Mutating a minibinder against ribosomal protein uS19

The target was uS19, a protein of the small ribosomal subunit. Its binding site combined a loop near the N terminus with neighboring helices and loops, presenting hydrophobic side chains, exposed backbone and a few charges.

Target sequence: MSRSVWKGPFVDAYVLKKAAAVRESGRNEVIKIWSRRSTILPQFVGLTFGVYNGQKHIPVNVTEDMIGQKFGEYSPTRTYYGHAADKKAKRK

Starting binder, 79 residues in three helices: SREERERREERRLRRYIDIYYRAIVSYLRREDPDEETIEMLLDLMERTVERLERFEREAVEYYLEFIERVREYLRRRRQ

Folding the sequences together gives this model.
Amino acid sequence: MSRSVWKGPFVDAYVLKKAAAVRESGRNEVIKIWSRRSTILPQFVGLTFGVYNGQKHIPVNVTEDMIGQKFGEYSPTRTYYGHAADKKAKRK
Amino acid sequence: SREERERREERRLRRYIDIYYRAIVSYLRREDPDEETIEMLLDLMERTVERLERFEREAVEYYLEFIERVREYLRRRRQ
Repeated sequence: MSRSVWKGPFVDAYVLKKAAAVRESGRNEVIKIWSRRSTILPQFVGLTFGVYNGQKHIPVNVTEDMIGQKFGEYSPTRTYYGHAADKKAKRK
Repeated sequence: SREERERREERRLRRYIDIYYRAIVSYLRREDPDEETIEMLLDLMERTVERLERFEREAVEYYLEFIERVREYLRRRRQ
């Protein structure tokens, strides 16, 4: 059996490490990540991530209702003209 | 009501624990699991499990035993 798609929640190690460093520092820093596939963990709530969409890092302020979803759902690619807000609208 | 808020909090804690648990299991199934990441997830899970204790003691014992078994497994791998 060949290696298959990742099963269950995934999170890149560097995302965890960056988030931990920011929390330890106590600063409000935008955490630049490219890991659109990482799961938004409860530990990330209250932090702001700059999530790469193929062109730029979109600021994403993590809230509790985002837990369990992937960062990429909140950083639409260029192919999401006009519909990105309908699918994964940011909370005001 | 106070009771509704507490039941919702217990469900939230159980959901968070499930996310961490499944992520840890997923890492453990890889051929070369990232031990540092697993340790970080175990710490996060444990802190959440401790918050669940006032709501349900039996589930807490189960999760703490799981955490200890994974930690022991990681210790054995490092030798």

All structures and effects on binding described here were computed predictions, not measurements.

At the start, binder helix 1 ran from target E64 and I67, past L41 and P42, to the target's N-terminal loop at W6 through V11. Binder helix 2 met target L16, K17 and Q43. Each candidate was made from, and compared with, the best design so far, called the parent. Mutations always refer to the binder.

In candidate 1, R12→L + S26→Q + E36→D was predicted to render the binder far less sticky toward the target. Leucine could not keep the salt bridge from R12 to target E64, and the shorter aspartate lost the one from E36 to target K17. Q26 still lay against target W6 but lacked serine's hydrogen bond to the K7 backbone. Losing three polar links together probably explained the drop, though their shares could not be separated.

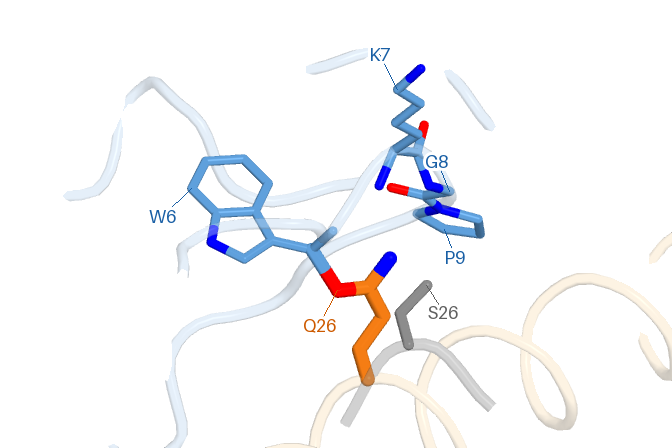
S26→Q beside target W6, K7, G8 and P9, with the old side chain gray, the new one orange and target residues blue. In every panel, a dashed line is a polar contact in that particular model; the text goes by what most predictions agree on, which may be fewer bonds.

When F66→W was introduced in candidate 2, the modelled complex was weaker. Neither ring made lasting contact with the target from this helix 3 position, so the interface offered no explanation. The larger indole may have disturbed the binder's own packing.

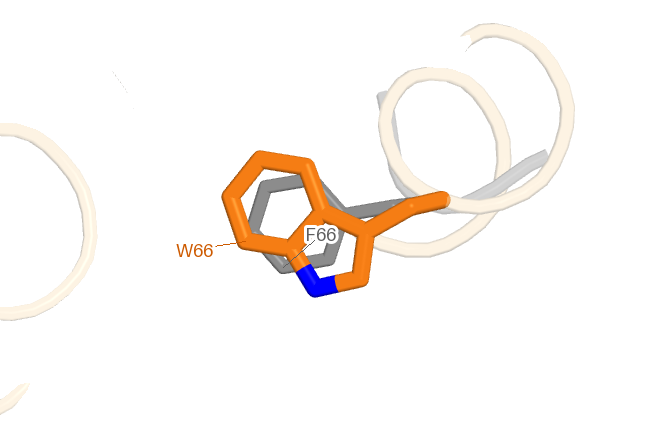
F66→W, with no target residue close enough to draw.

Candidate 3, Y16→H, was predicted to be favorable for binding. Like tyrosine, histidine rested against target P42 and I67 from helix 1, but it also formed a hydrogen bond to target E64. Nearby, binder I19 gained contact with target I67. The smaller ring apparently preserved the packing while placing a nitrogen within reach of the carboxylate. This candidate became the parent.

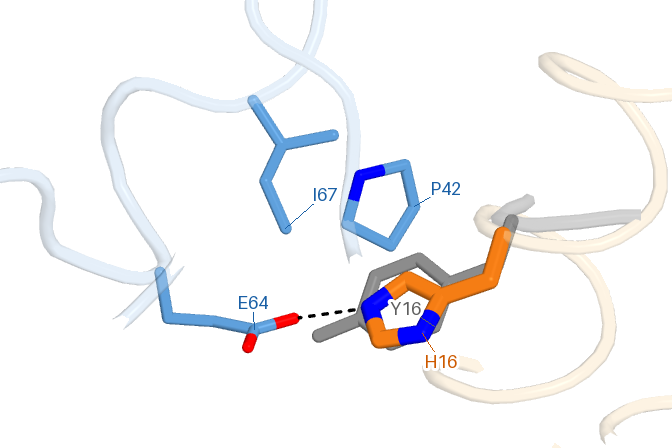
Y16→H with target P42, E64 and I67.

In candidate 4, A23→V left the binder's predicted stickiness about the same. Alanine, on helix 1, had only grazed target P9, whereas valine settled against it, and binder S26 gained a hydrogen bond to that proline's backbone. The added contacts brought no clear benefit, and the parent was kept.

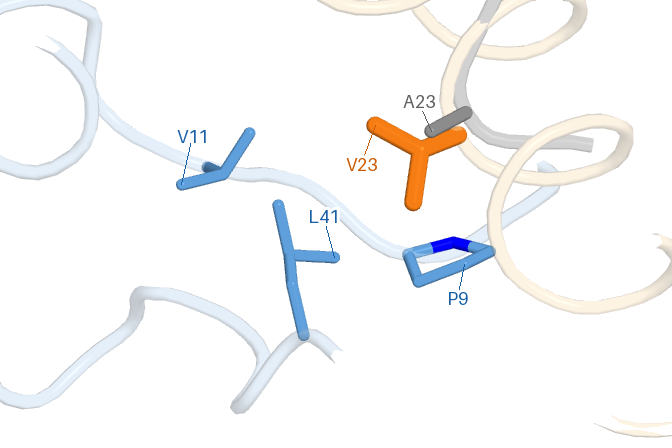
A23→V with target P9, V11 and L41.

With R22→K + S26→H + E36→A, candidate 5 formed a much weaker predicted complex. K22 preserved arginine's contact with target P9. H26 leaned on target W6 and F10 but gave up the hydrogen bond to the K7 backbone, while A36 lost both packing and the salt bridge with target K17. The same two polar links had disappeared in candidate 1, suggesting that at least one was costly to lose without adequate replacement.

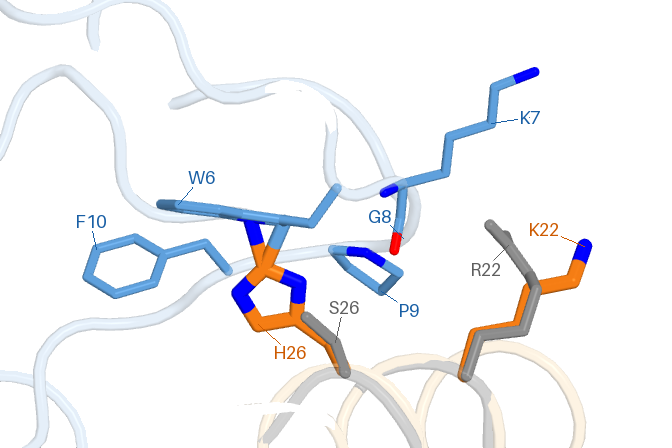
S26→H and R22→K along the target loop from W6 to F10.

Candidate 6, E36→Y + M40→R + L44→M, was computed to be roughly neutral for binding. Along helix 2, Y36 traded the salt bridge for packing against target A13 and K17, R40 only brushed target L16 where methionine had covered L16 and K17, and M44 stayed against target Q43. Binder L41 lost target L16, but binder Y20, A23 and T37 gained contacts with target Q43, P9 and L16, respectively. Gains and losses seemed to cancel, so the E36 salt bridge was replaceable in this setting. The parent was unchanged.

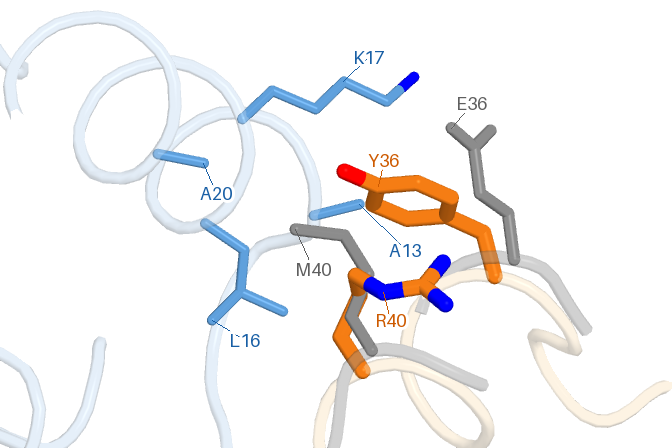
E36→Y and M40→R with target A13, L16, K17 and A20.

In candidate 7, T37→F rendered the modelled binder far less sticky. Threonine, on helix 2, had lightly touched target A13 and L16. Phenylalanine pressed against both and reached V11, while binder I19 gained target P42. These added contacts did not explain the loss. One plausible reading was that the ring was too bulky for the gap and strained the fit around it.

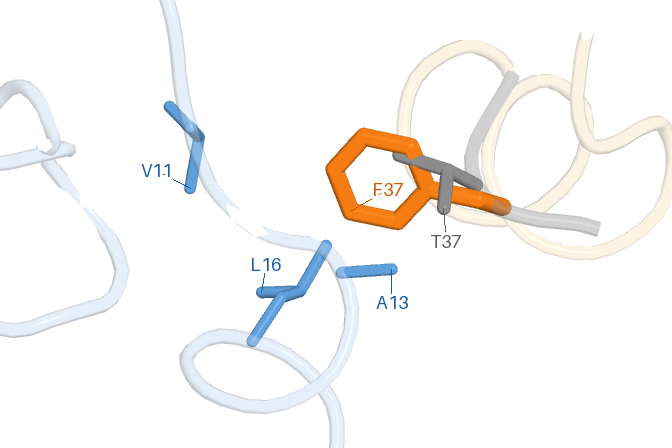
T37→F with target V11, A13 and L16.

When A23→V + S26→R + Y27→Q was introduced in candidate 8, the predicted complex was tighter. All three helix 1 positions faced the target's N-terminal loop. V23 engaged target P9 and V11, and R26 stretched along target K7, G8, P9 and F10, bonding to the backbone of G8 instead of K7. Q27 lost tyrosine's hydrogen bond to the target V11 backbone in this model. Arginine plausibly suited the loop by offering both a long packing surface and donors for exposed carbonyls. Since A23→V alone had been neutral, the gain likely required one or both of its partners. All three were carried into the new parent.

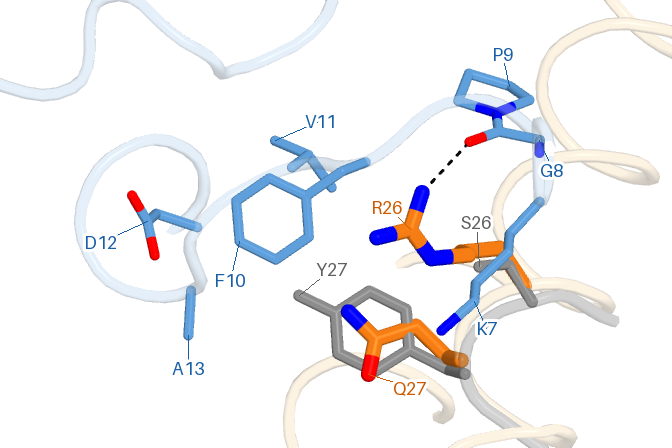
S26→R and Y27→Q with target residues K7 through A13.

Candidate 9, E10→K + I19→L + E53→A, was favorable for predicted binding. On helix 1, isoleucine had contacted target I67, whereas leucine nestled among target P9, T39, L41 and G68. Leucine branches farther from the backbone, which may have let it fill this largely nonpolar hollow. Binder positions 10 and 53 had no stable target contact before or after, although removing two acidic groups could have acted indirectly. L19 was thus a likely but unproven contributor, and the triple mutant became the parent.

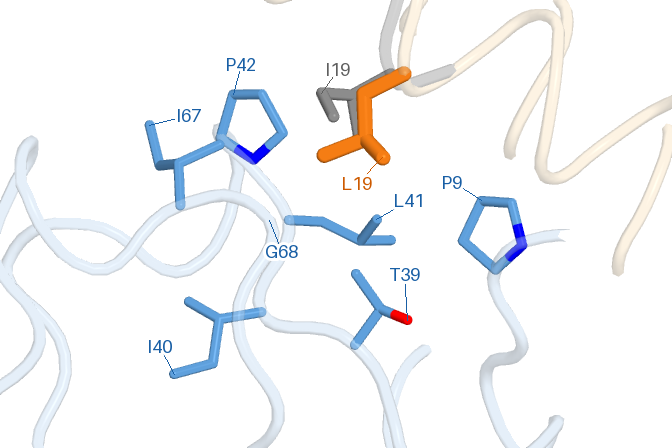
I19→L among target P9, T39, L41, I67 and G68.

In candidate 10, R11→E + R14→L + T37→A made the binder no more or less sticky in the prediction. Helix 1 positions 11 and 14 stayed clear of the target, and A37 touched target A13 as threonine had. Binder D34 also gained target A13, while binder R30 came near target R37, a potentially repulsive pairing. The mutations were not kept.

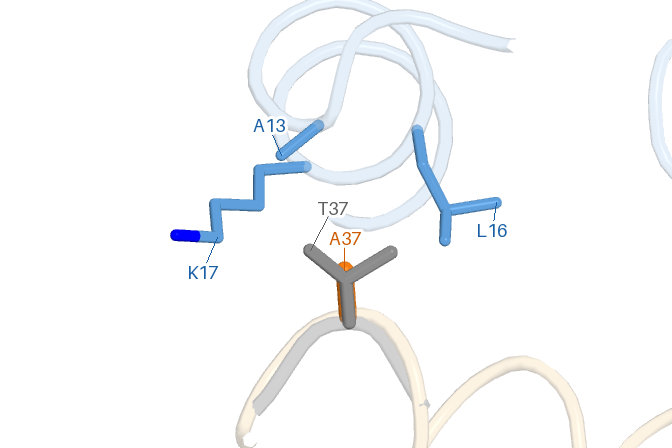
T37→A with target A13, L16 and K17.

When D32→N + P33→I + L44→E was introduced in candidate 11, the modelled complex was about as tight as the parent's. The two loop positions made no lasting target contact. E44 kept leucine's contact with target Q43 and added a salt bridge to target R23. Binder Y20 gained a hydrogen bond to target Q43 but left target L41, and binder E36 stopped packing against target K17. Those losses may have offset the new bonds, and the parent stood.

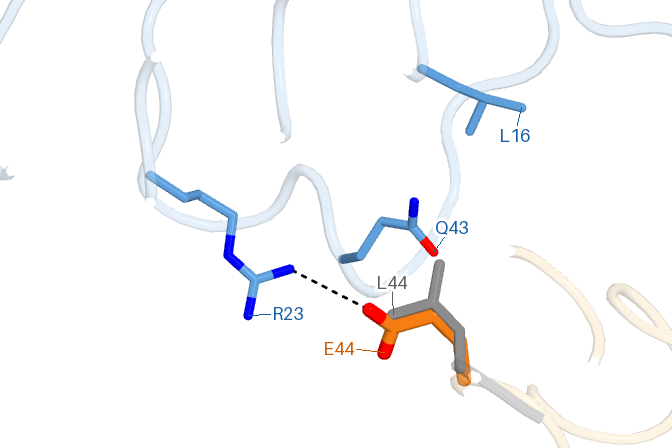
L44→E with target L16, R23 and Q43.

Candidate 12, T37→A alone, was predicted to be essentially neutral for binding. Contact with target A13 persisted, and binder D34 again joined it. Together with candidate 7, this suggested that position 37 needed to be small but did not need a hydroxyl. The parent kept threonine.

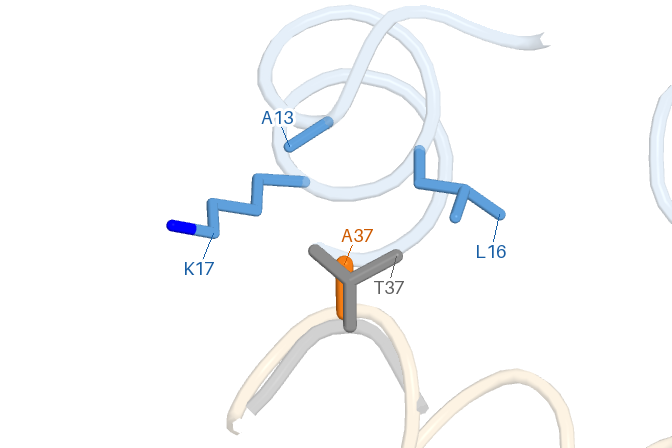
T37→A beside target A13, L16 and K17.

In candidate 13, H16→N + Y20→F + D34→N was expected to render the binder less sticky. N16 retained target P42 but lost I67 and the hydrogen bond to E64. F20 also retained target P42, but lost target L41 and, lacking a hydroxyl, the bond to the Q43 backbone. In the binder loop, neutral N34 gave up aspartate's salt bridge to target K17. Each modest-looking mutation removed a polar link, and any could have contributed.

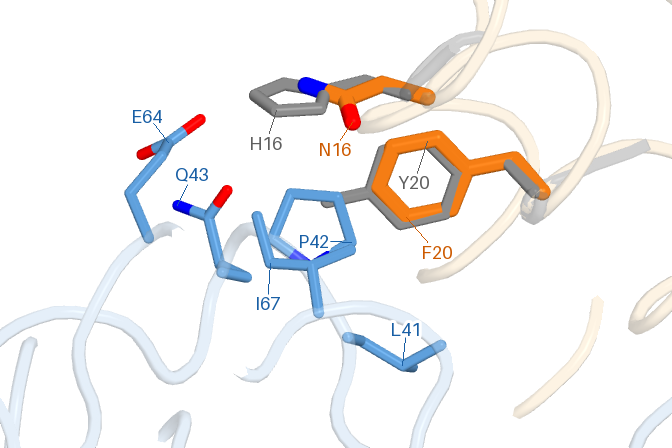
H16→N and Y20→F with target L41, P42, Q43, E64 and I67.

With R15→K + R26→L + R47→L in candidate 14, the computed complex was weaker. Despite keeping its charge, K15 on helix 1 lost the salt bridge to target E64, perhaps for lack of arginine's reach. L26 held on to target F10 but lost K7 and the hydrogen bond to the G8 backbone. Binder position 47 stayed out of contact, making the other two mutations the likelier causes.

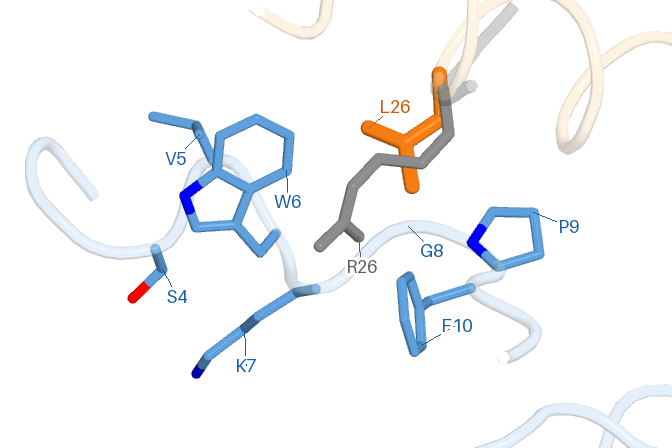
R26→L along target residues S4 through F10.

Candidate 15, R14→L + E31→R + E68→R, was about neutral for predicted binding. These positions, in helix 1, the following loop and helix 3, had no persistent contact with the target in either form. That probably explained why even two charge reversals were tolerated. The parent remained in place.

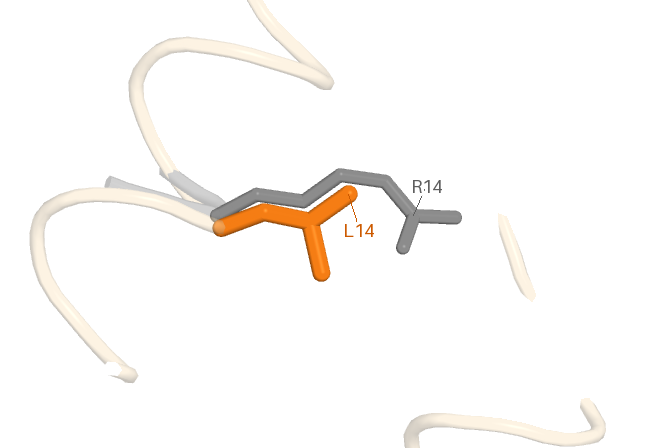
R14→L, with no target residue near enough to show.

In candidate 16, R30→K + L44→E + R47→K left the modelled binder about as sticky as before. K30 lost only a glancing touch on target F10, position 47 remained uninvolved, and E44 lay against target Q43, this time without a salt bridge. Binder Y20 again exchanged packing on target L41 for a hydrogen bond to Q43. Position 44 appeared permissive, but nothing was carried forward.

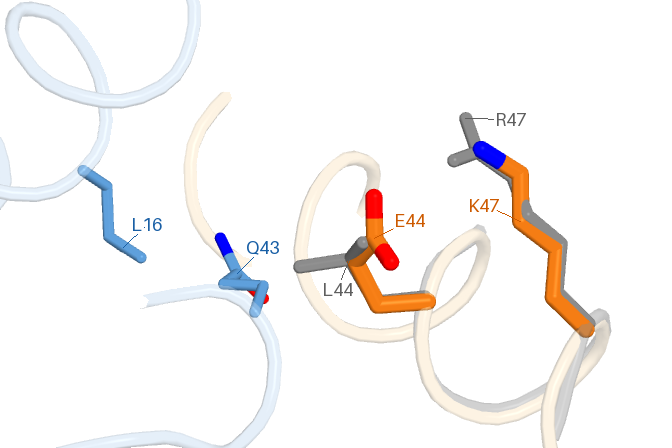
L44→E and R47→K with target L16 and Q43.

When R15→A + Y20→M + M40→A was introduced in candidate 17, the predicted complex was far weaker. The binder could not be placed reliably, so its new contacts were unknown. In the parent, R15 had paired with target E64, Y20 had engaged target L41, P42 and the Q43 backbone, and M40 had covered target L16 and K17. Changing supports on both helices at once probably left too little to define the fit.

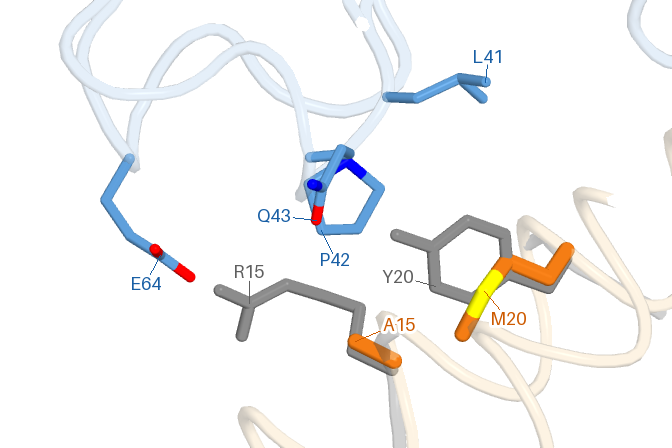
Y20→M and R15→A laid onto the parent's pose, with target L41, P42, Q43 and E64.

Candidate 18, R26→E + D34→L + L41→E, was computed to be strongly unfavorable for binding. E26, unable to donate arginine's hydrogen bond, merely skimmed target P9, and L34 lost the salt bridge to target K17. E41 left target L16 and bonded to Q43. Binder V23, R30 and M40 found new contacts, but L19 lost target T39, and Y20 lost target L41 and the Q43 backbone. The interface seemed to have shifted, possibly in part because a charge had replaced a hydrophobic contact.

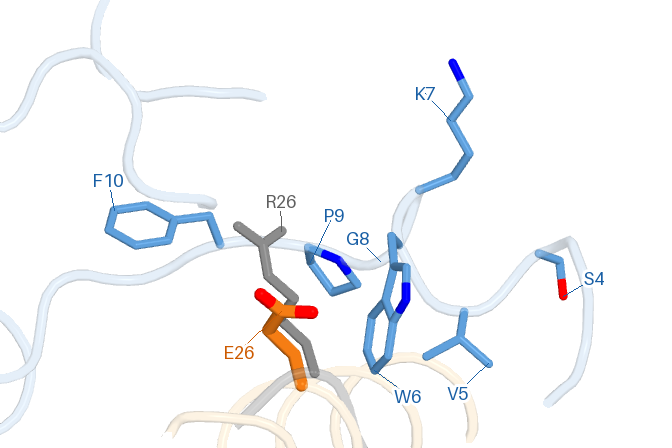
R26→E along target residues S4 through F10.

In candidate 19, R15→K + L19→S + M40→W was predicted to make the binder much less sticky. K15 rested on target I67 instead of pairing with E64, and little S19 no longer filled leucine's hollow. W40 kept target L16 and K17 and reached A20, and binder R26 gained target P9, but binder E36 lost its hold on target K17. The emptied hollow and two broken salt bridges likely outweighed the extra packing.

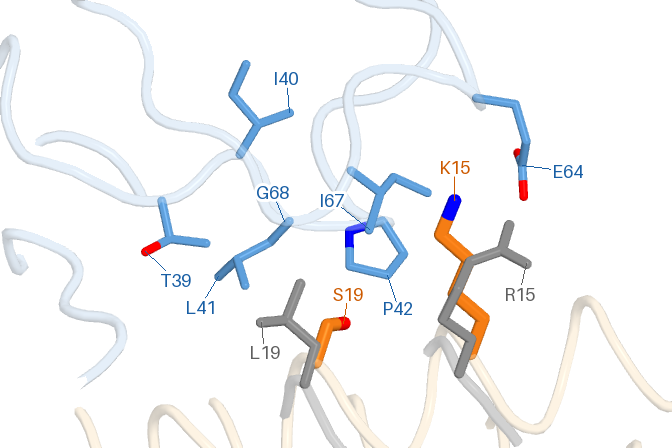
L19→S and R15→K with target T39, L41, P42, E64, I67 and G68.

The best design overall was candidate 9, carrying E10→K + Y16→H + I19→L + A23→V + S26→R + Y27→Q + E53→A. It was predicted to bind far better than the start, with a confidently modelled interface in which binder Q27 did form a hydrogen bond to the target V11 backbone.

Final sequence: SREERERREKRRLRRHIDLYYRVIVRQLRREDPDEETIEMLLDLMERTVERLARFEREAVEYYLEFIERVREYLRRRRQ

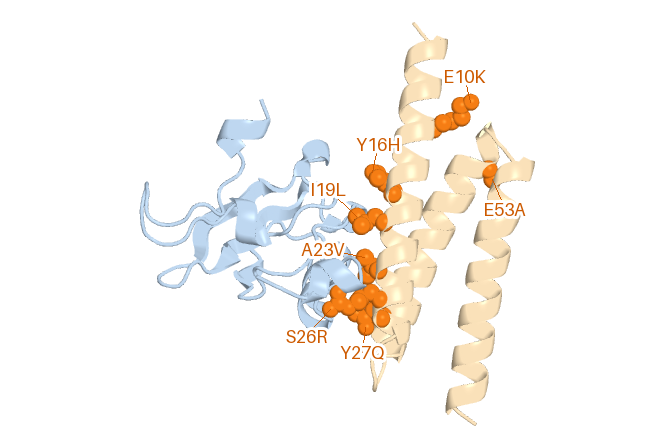
The whole final complex, with the target pale blue, the binder pale orange and side chains that differ from the start as orange spheres.

On binder helix 1, the predictions favored a snug center flanked by polar links. That meant histidine at 16 for target P42, I67 and E64, the only gain traced to a single mutation. Grouped mutations pointed to leucine at 19 for the hollow by target P9 and L41, tyrosine at 20 for target P42 and the Q43 backbone, arginines at 12 and 15 for target E64, and arginine at 26 for the N-terminal loop, accompanied by V23 and Q27. Farther along the binder, the favored design set acidic D34 and E36 against target K17, a small residue at 37 against target A13, and hydrophobic M40 and L41 against target L16.

Binder position 44 and several positions away from the target tolerated change. The predictions argued against bulky rings at 37, tryptophan at 66, and combinations that shrank position 19, put acids at 26 and 41, or stripped away several salt bridges and backbone hydrogen bonds at once.